# Side-chain changes in a nanobody designed against a Kroppenstedtia spore coat protein

Target, a spore coat protein from Kroppenstedtia (possibly a single domain): MLKLGLHESLDLHELGVFKTNCMAKSSLMQTMVHDVQLNQLIQSDMETSRRHLEEIQGFLTQQQGGLTQ

Starting nanobody, numbered sequentially rather than by an antibody scheme: QVQLVESGGGLVQAGDSLRLSCAASGRTSGLEASAWFRQAPGKEREFVAAINLLDGSTYYADSVRGRFTISKDNAKNTVNLRMNSLKSEDTAIYYCAAWYFASPYLYPHPEAYLYWGQGTQVTVSS

Predicted structure:
């Protein structure tokens, strides 16, 4: 089981926030993009990012449980 | 995966109060942001209120500020919206939303929330 230091946990949380911002921006960009292939690429990227963000949260939940007890 | 279920909607008269609840289940540990949005027939979905689940900070659309209150109940794992002084303009389907990563300046944006409930109807008759 991977155990993260406090600095690593804070960096990982910042990555989570950054990726969330990027995904929200991509969703807004889809409303302005007319090219079908580009829209499909953006959609695929957002779906992958959602899965990665859920995994990142999984790591953070393990650390928060250990740190807040 | 997180499941969100709204409850508390209904038909009320203008001036009445109503309380909506959003129950969260599944992997709810680590949720940092929750919000209410609403959508009236023929209109775009609009932001109502949000709460930062970490520090309790709250955010409101101008149209509801002073009338609506968002709050959390950690014991019940719910986020609630108390709606006072209801107007016919408040008639809408109300949706609960949540996500793991709260982000500054994205609270009113539906794209910042990846978990959504099915919605509950609020109808305010004049």
């Amino acid at each position: 089981m991977l155990k993260l230091g406090l600095h690593e946990s804070l960096d990982l949380h910042e990555l989570g926030v950054f990726k969330t911002n990027c995904m929200a921006k991509s969703s807004l960009m889809q409303t302005m993009v007319h090219d079908v292939q580009l829209n499909q690429l953006i959609q695929s990227d957002m779906e992958t990012s959602r899965r990665h963000l859920e995994e990142i949260q999984g790591f953070l939940t393990q650390q928060q449980g250990g740190l807040t007890q | 995966q997180v499941q969100l279920v709204e409850s508390g909607g209904g038909l009320v008269q203008a001036g009445d109060s109503l309380r909506l609840s959003c129950a969260a289940s599944g992997r709810t540990s680590g949720l940092e942001a929750s919000a209410w949005f609403r959508q009236a027939p023929g209109k775009e979905r609009e932001f109502v209120a949000a709460i930062n689940l970490l520090d309790g900070s709250t955010y409101y659309a101008d149209s509801v500020r002073g009338r609506f209150t968002i709050s959390k109940d950690n014991a019940k794992n719910t986020v609630n919206l108390r709606m006072n002084s209801l107007k016919s303009e408040d008639t809408a389907i109300y949706y609960c939303a949540a996500w793991y990563f709260a982000s500054p300046y994205l609270y009113p944006h539906p794209e910042a929330y990846l978990y959504w409930g099915q919605g509950t109807q609020v109808t305010v008759s004049s």

All structures were computer models, and all effects on binding were predicted from them rather than measured.

## Step 1. L106E

L106E, in CDR3, was disfavored by the calculation. The leucine had rested against target N21, and the glutamate variant could not be placed reliably on the target. A charge was probably a poor substitute for a nonpolar surface at this spot. The starting design remained the parent sequence.

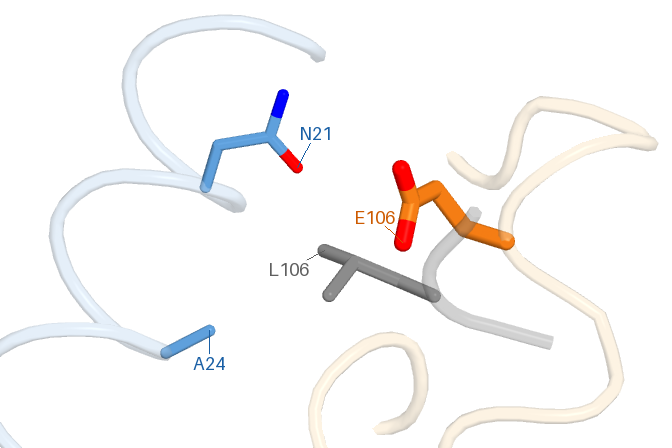
L106E near target N21 and A24, with the old side chain gray, the new one orange and target residues blue. These views use one predicted model apiece and draw its polar contacts as dashes; the text goes by what most predictions agree on, which may be fewer bonds.

## Step 2. F101D, L106I, Y115F

The calculation strongly disfavored the CDR3 changes F101D, L106I and Y115F, and they were dropped. Binder F101 had filled a largely nonpolar patch formed by target H13, G16, V17, L53, I56, Q57 and L60, an unlikely home for aspartate. Y115F removed the hydroxyl that probably hydrogen-bonded to target E54, while L106I added branching beside target N21. No dependable binding geometry emerged.

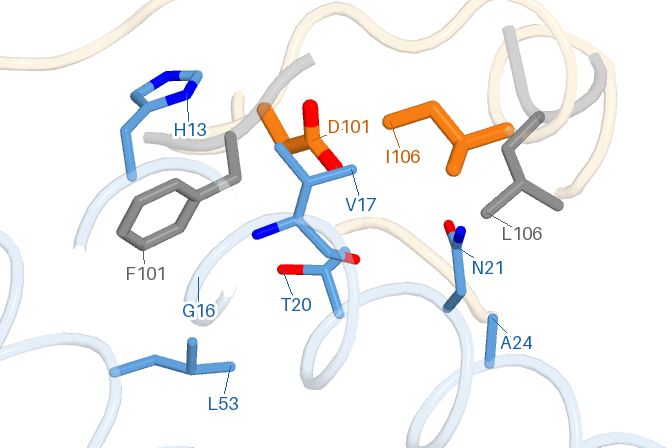
F101D and L106I overlaid on the earlier pose, with target H13, V17, N21 and L53.

## Step 3. S29I, H109N, E111Y

S29I in CDR1, with H109N and E111Y in CDR3, was favored by the calculation. Binder Y111 kept the glutamate's contacts with target A24 and S27 and also reached L28, a surface plausibly better suited to a ring than to a charge. Binder N109 grazed target A24, I29 retained the backbone hydrogen bond to target Q57, and W99 lost contact with target E54. The gain could not be assigned to one change, and all three entered the parent sequence.

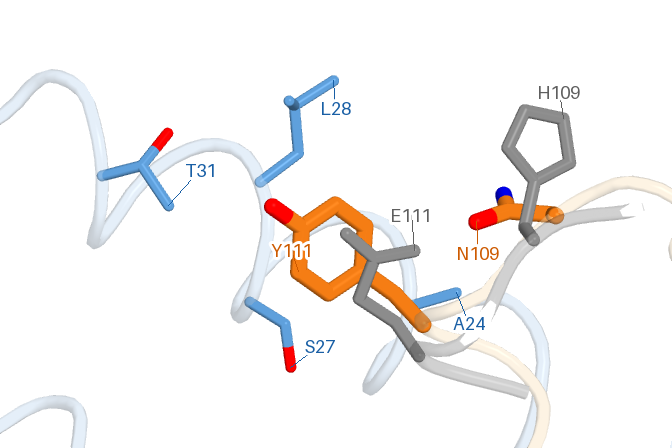
E111Y and H109N beside target A24, S27 and L28.

## Step 4. R27H, F101I, L106N, N109I

Together, R27H, F101I, L106N and N109I were strongly disfavored and were not kept. Binder R27, in CDR1, had hydrogen-bonded to target Q57 and the backbone of E54, which the shorter histidine might not reach. The other changes removed the ring from the nonpolar patch, put a polar group against target T20 and N21, and placed isoleucine near A24. The modelled complex was too uncertain to show which mattered.

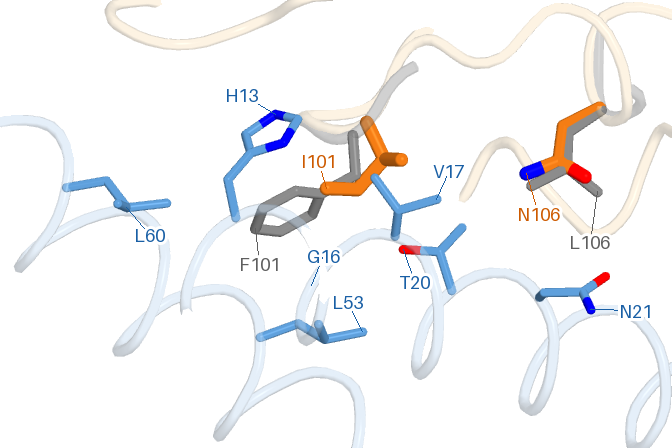
F101I and L106N overlaid on the earlier pose, with target V17, T20, N21 and L53.

## Step 5. I29T, G30Q, Y111Q, Y115F

The combination of I29T, G30Q, Y111Q and Y115F was heavily disfavored, leaving the parent sequence unchanged. It altered two CDR1 residues next to target Q57, took the ring away from target A24, S27 and L28, and again removed the hydroxyl near target E54. Any of these could have contributed, since no trustworthy pose was obtained.

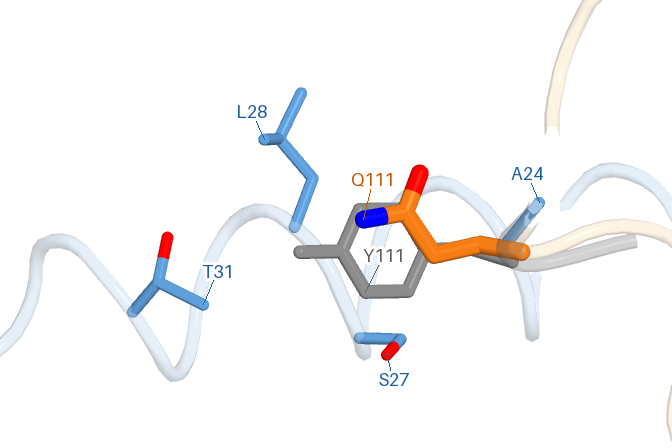
Y111Q with target A24, S27 and L28.

## Step 6. G30T, W99A, Y100V, L106Y

The calculation favored G30T, W99A, Y100V and L106Y, and all four were carried forward. Where glycine had only brushed target Q57, binder T30 lay against it and hydrogen-bonded to target T61 through both backbone and side chain. Binder Y106 spread over target N21, A24 and K25, and V100 gained a backbone hydrogen bond to target Q57. Binder A99 gave up the tryptophan's contacts with target T20 and L53.

The nanobody also shifted, possibly because two bulky rings had gone. Its R27 and I29 lost their hydrogen bonds, while E32 gained one to target Q57 and S103 to target N21. No single change could be credited.

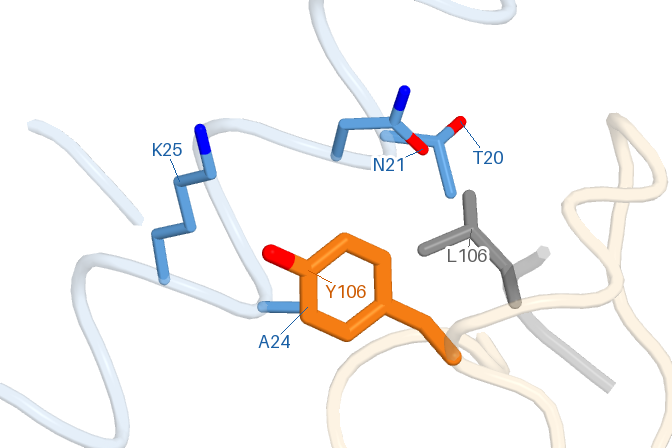
L106Y with target T20, N21, A24 and K25.

## Step 7. T30I, Y113T, Y115Q

T30I, Y113T and Y115Q were disfavored by a wide margin and discarded. Isoleucine lacked the hydroxyl that binder T30 had offered target T61, and glutamine removed the ring lying against target E54. Binder Y113 had been only marginally in contact with target R50. With no credible pose for the variant, these explanations remained tentative.

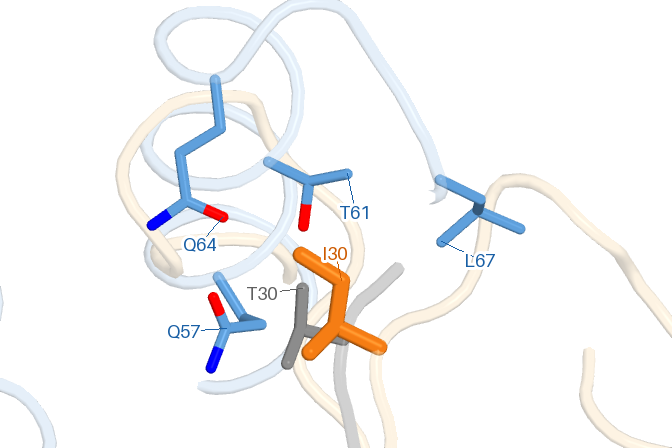
T30I overlaid on the earlier pose, with target Q57, T61 and Q64.

## Step 8. E32D, Y106W, L114R, Y115V

E32D, Y106W, L114R and Y115V were strongly disfavored as a group, and the parent sequence stood. Aspartate shortened the side chain that had hydrogen-bonded to target H13 and Q57. Arginine replaced a leucine lying against target R50 and L53, inviting charge repulsion. Valine could not reproduce the tyrosine's hydrogen bond to target E54, and tryptophan enlarged the ring over target N21, A24 and K25. The binder's position was left unresolved.

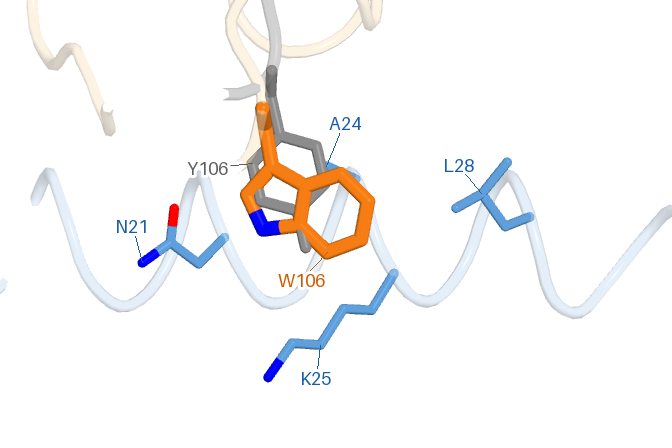
Y106W with target N21, A24, K25 and L28.

## Step 9. T30A, F101L, S103G

The calculation heavily disfavored T30A, F101L and S103G, so none was retained. Two hydroxyls disappeared, one that had bonded to target T61 and one to target N21. Leucine kept binder position 101 hydrophobic but may have covered the patch less fully than phenylalanine. The variant did not settle into a reliable orientation.

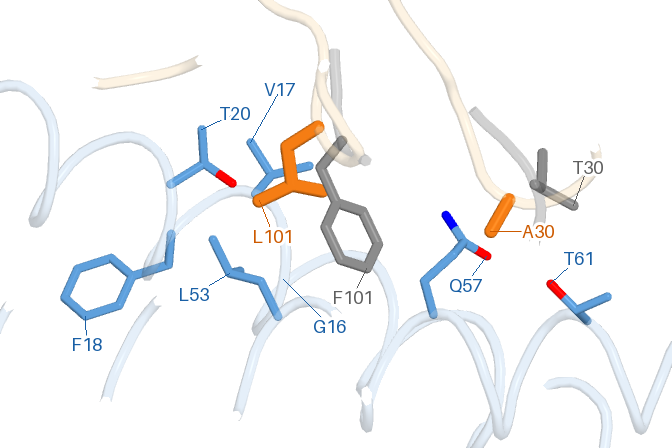
F101L and T30A overlaid on the earlier pose, with target V17, L53, Q57 and T61.

## Step 10. A112V

A112V, in CDR3, was favored by the calculation and joined the parent sequence. The alanine had scarcely reached target T20, whereas valine sat firmly against it. The added methyl groups probably filled a small gap, and because the change was made alone, the gain could be attributed to it.

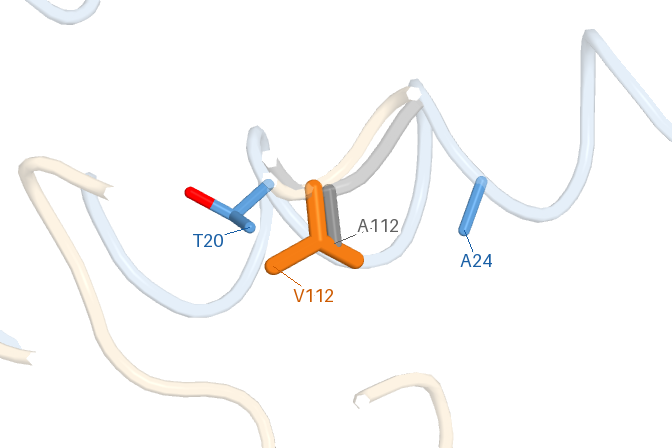
A112V beside target T20 and A24.

## Step 11. I29G, Y106N, Y111H

I29G, Y106N and Y111H were strongly disfavored and set aside. Binder N106 touched only target A24, losing N21 and K25, whereas H111 kept the contacts that the tyrosine now made with target S27 and M46. Binder G29 traded contact with target Q57 for a backbone hydrogen bond to Q64. Binder T30 lost its hydrogen bonds to target T61 and E32 its bond to Q57. New bonds from binder R27 and T30 to target Q57 apparently did not compensate.

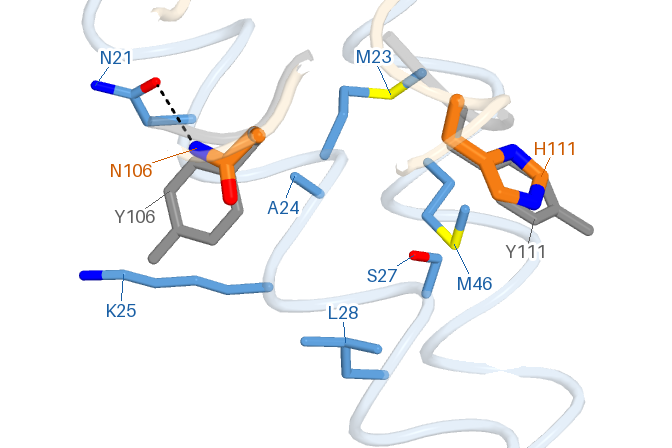
Y111H and Y106N with target N21, A24, K25, S27 and M46.

## Step 12. F101I, Y111R, Y115S

The set F101I, Y111R and Y115S was also heavily disfavored and was not adopted. It stripped the aromatic rings from the target's nonpolar patch, from its S27 and M46, and from its E54. The combined loss of contact area may explain why no convincing complex was modelled.

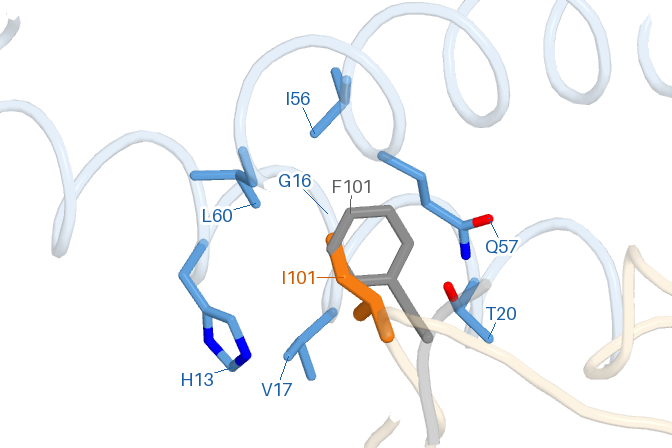
F101I with target H13, V17, I56, Q57 and L60.

## Step 13. I29F

The calculation disfavored I29F, and isoleucine was retained. The larger ring left target Q57 for T61 and Q64. Binder T30 still touched target T61 but now hydrogen-bonded to Q57 instead, while binder E32 lost its bond to Q57. The ring seemed to gain its contacts at the expense of the neighboring polar network.

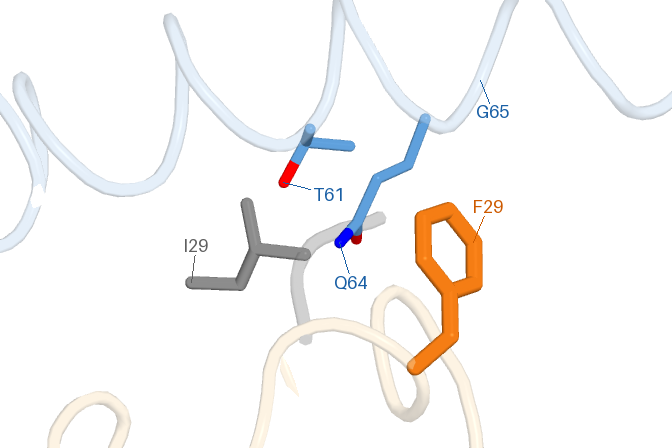
I29F, with the old binder overlaid on the new pose, near target T61 and Q64.

## Step 14. T30F

T30F alone was strongly disfavored, so threonine stayed. The phenylalanine met target L60 but made no hydrogen bonds to T61. Binder I29, E32 and V100 also lost interactions with target Q57, although Y115 gained one. This suggested that a small hydroxyl-bearing residue helped hold CDR1 against the target helix.

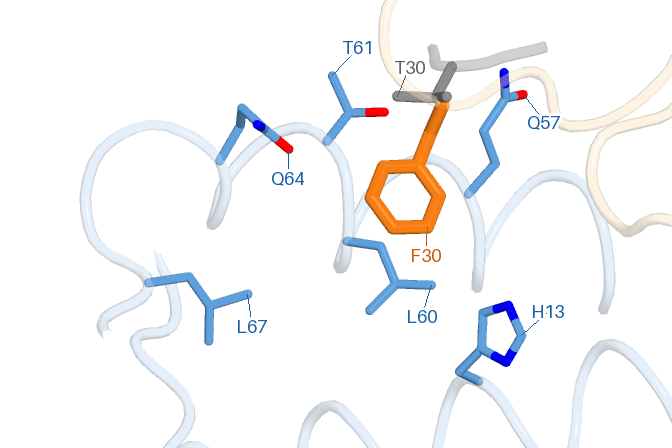
T30F with target Q57, L60, T61 and Q64.

## Step 15. Y106W

Y106W was neither favored nor disfavored by the calculation, and the parent sequence kept tyrosine. Tryptophan preserved the contacts with target N21, A24 and K25 and extended to L28 without a predicted benefit. The site evidently accepted either ring, which made this change an unlikely cause of the result in step 8.

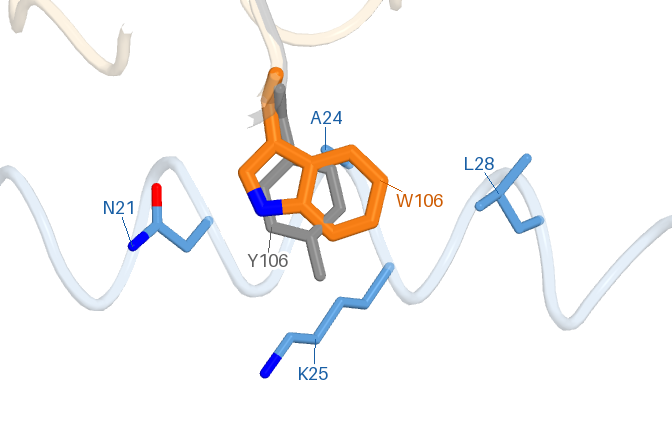
Y106W alongside target N21, A24, K25 and L28.

## Step 16. R27Y, T30S, Y106F

R27Y, T30S and Y106F were disfavored and left out. Binder F106 matched the tyrosine's contacts, and Y27 reached target T61 where arginine had made no lasting contact. Binder S30, however, hydrogen-bonded to target Q57 rather than T61. Binder E32, V100 and F101 lost interactions with target Q57 as Y115 gained them. Rearrangement around CDR1 was the likelier cause, although no change was isolated.

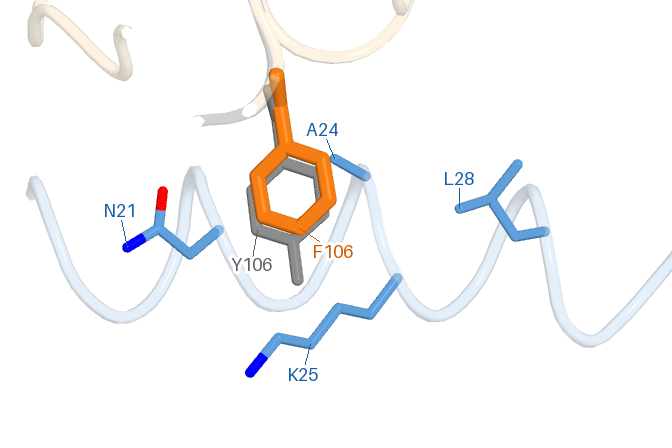
Y106F with target N21, A24 and K25.

## Step 17. I29T

On its own, I29T was disfavored by the calculation and was not kept. The threonine stayed against target Q57 and formed a hydrogen bond to T61, but binder T30 lost its contact with the former and its hydrogen bonds to the latter. The new hydroxyl appeared to displace its neighbor's interactions rather than add to them.

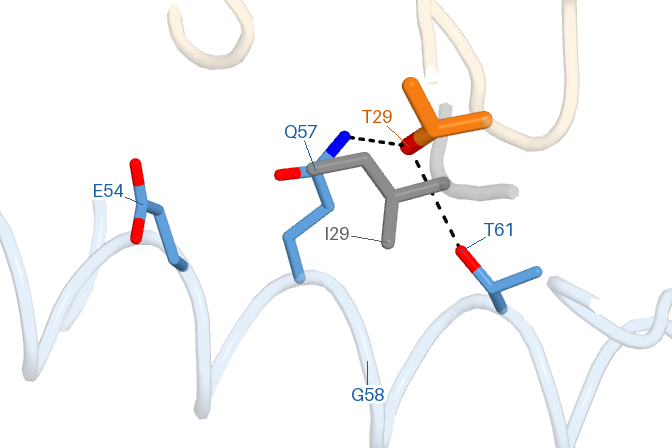
I29T near target E54, Q57 and T61.

## Step 18. V100P, L114E, Y115R

The calculation strongly disfavored V100P, L114E and Y115R, and the parent sequence was unchanged. Proline has no backbone NH and may have disturbed the hydrogen bond from binder position 100 to target Q57. Glutamate and arginine could in principle have paired with target R50 and E54, but they replaced side chains that had fitted against those residues. The variant's placement was unreliable.

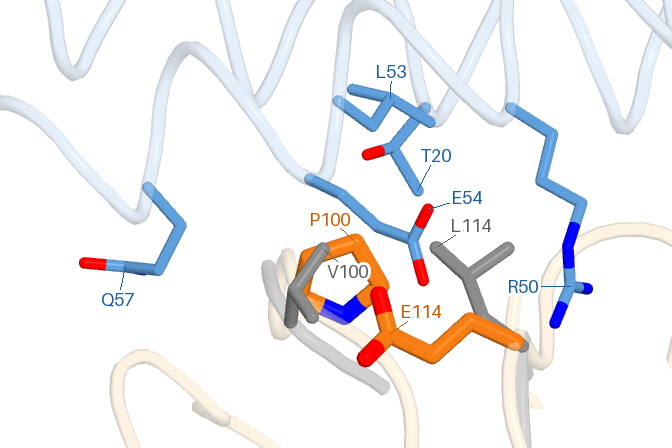
L114E and V100P overlaid on the earlier pose, with target R50, L53, E54 and Q57.

## Final design and target preferences

The best design was the parent sequence reached in step 10, carrying S29I, G30T, W99A, Y100V, L106Y, H109N, E111Y and A112V. It was strongly favored over the start, and its interface was predicted with confidence.

Final nanobody: QVQLVESGGGLVQAGDSLRLSCAASGRTITLEASAWFRQAPGKEREFVAAINLLDGSTYYADSVRGRFTISKDNAKNTVNLRMNSLKSEDTAIYYCAAAVFASPYYYPNPYVYLYWGQGTQVTVSS

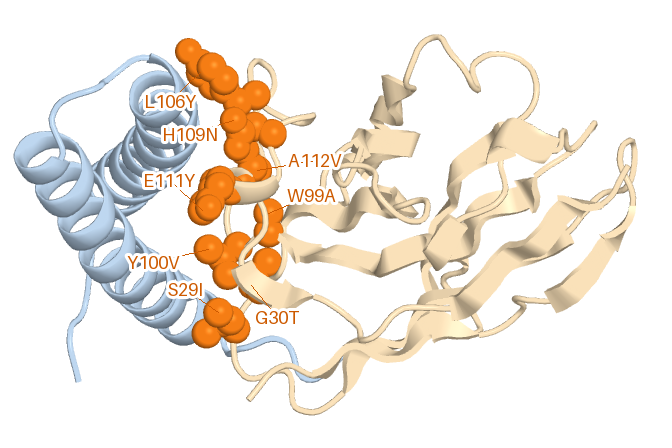
The final complex, with the target pale blue, the binder pale orange and side chains that differ from the start as orange spheres.

The predictions favored a binder that covered the target's helices with nonpolar and aromatic CDR3 side chains. Binder F101 occupied the patch around target V17, L53, I56 and L60, V112 met target T20, and L114 and Y115 lay against target R50, L53 and E54. Every variant that replaced F101, L114 or Y115 was strongly disfavored, although none was changed alone. Tyrosine or tryptophan suited binder position 106, over target N21, A24 and K25, and Y111 covered target S27 and M46.

Hydrogen bonds bordered this surface, from binder T30 to target T61, E32 to target H13 and Q57, the V100 backbone to target Q57, S103 to target N21, and N109 to target A24 and S27. In CDR1, the calculation preferred isoleucine at 29 beside threonine at 30. It argued against bulky rings at either position, a competing hydroxyl at 29, and charges in place of the hydrophobic CDR3 contacts.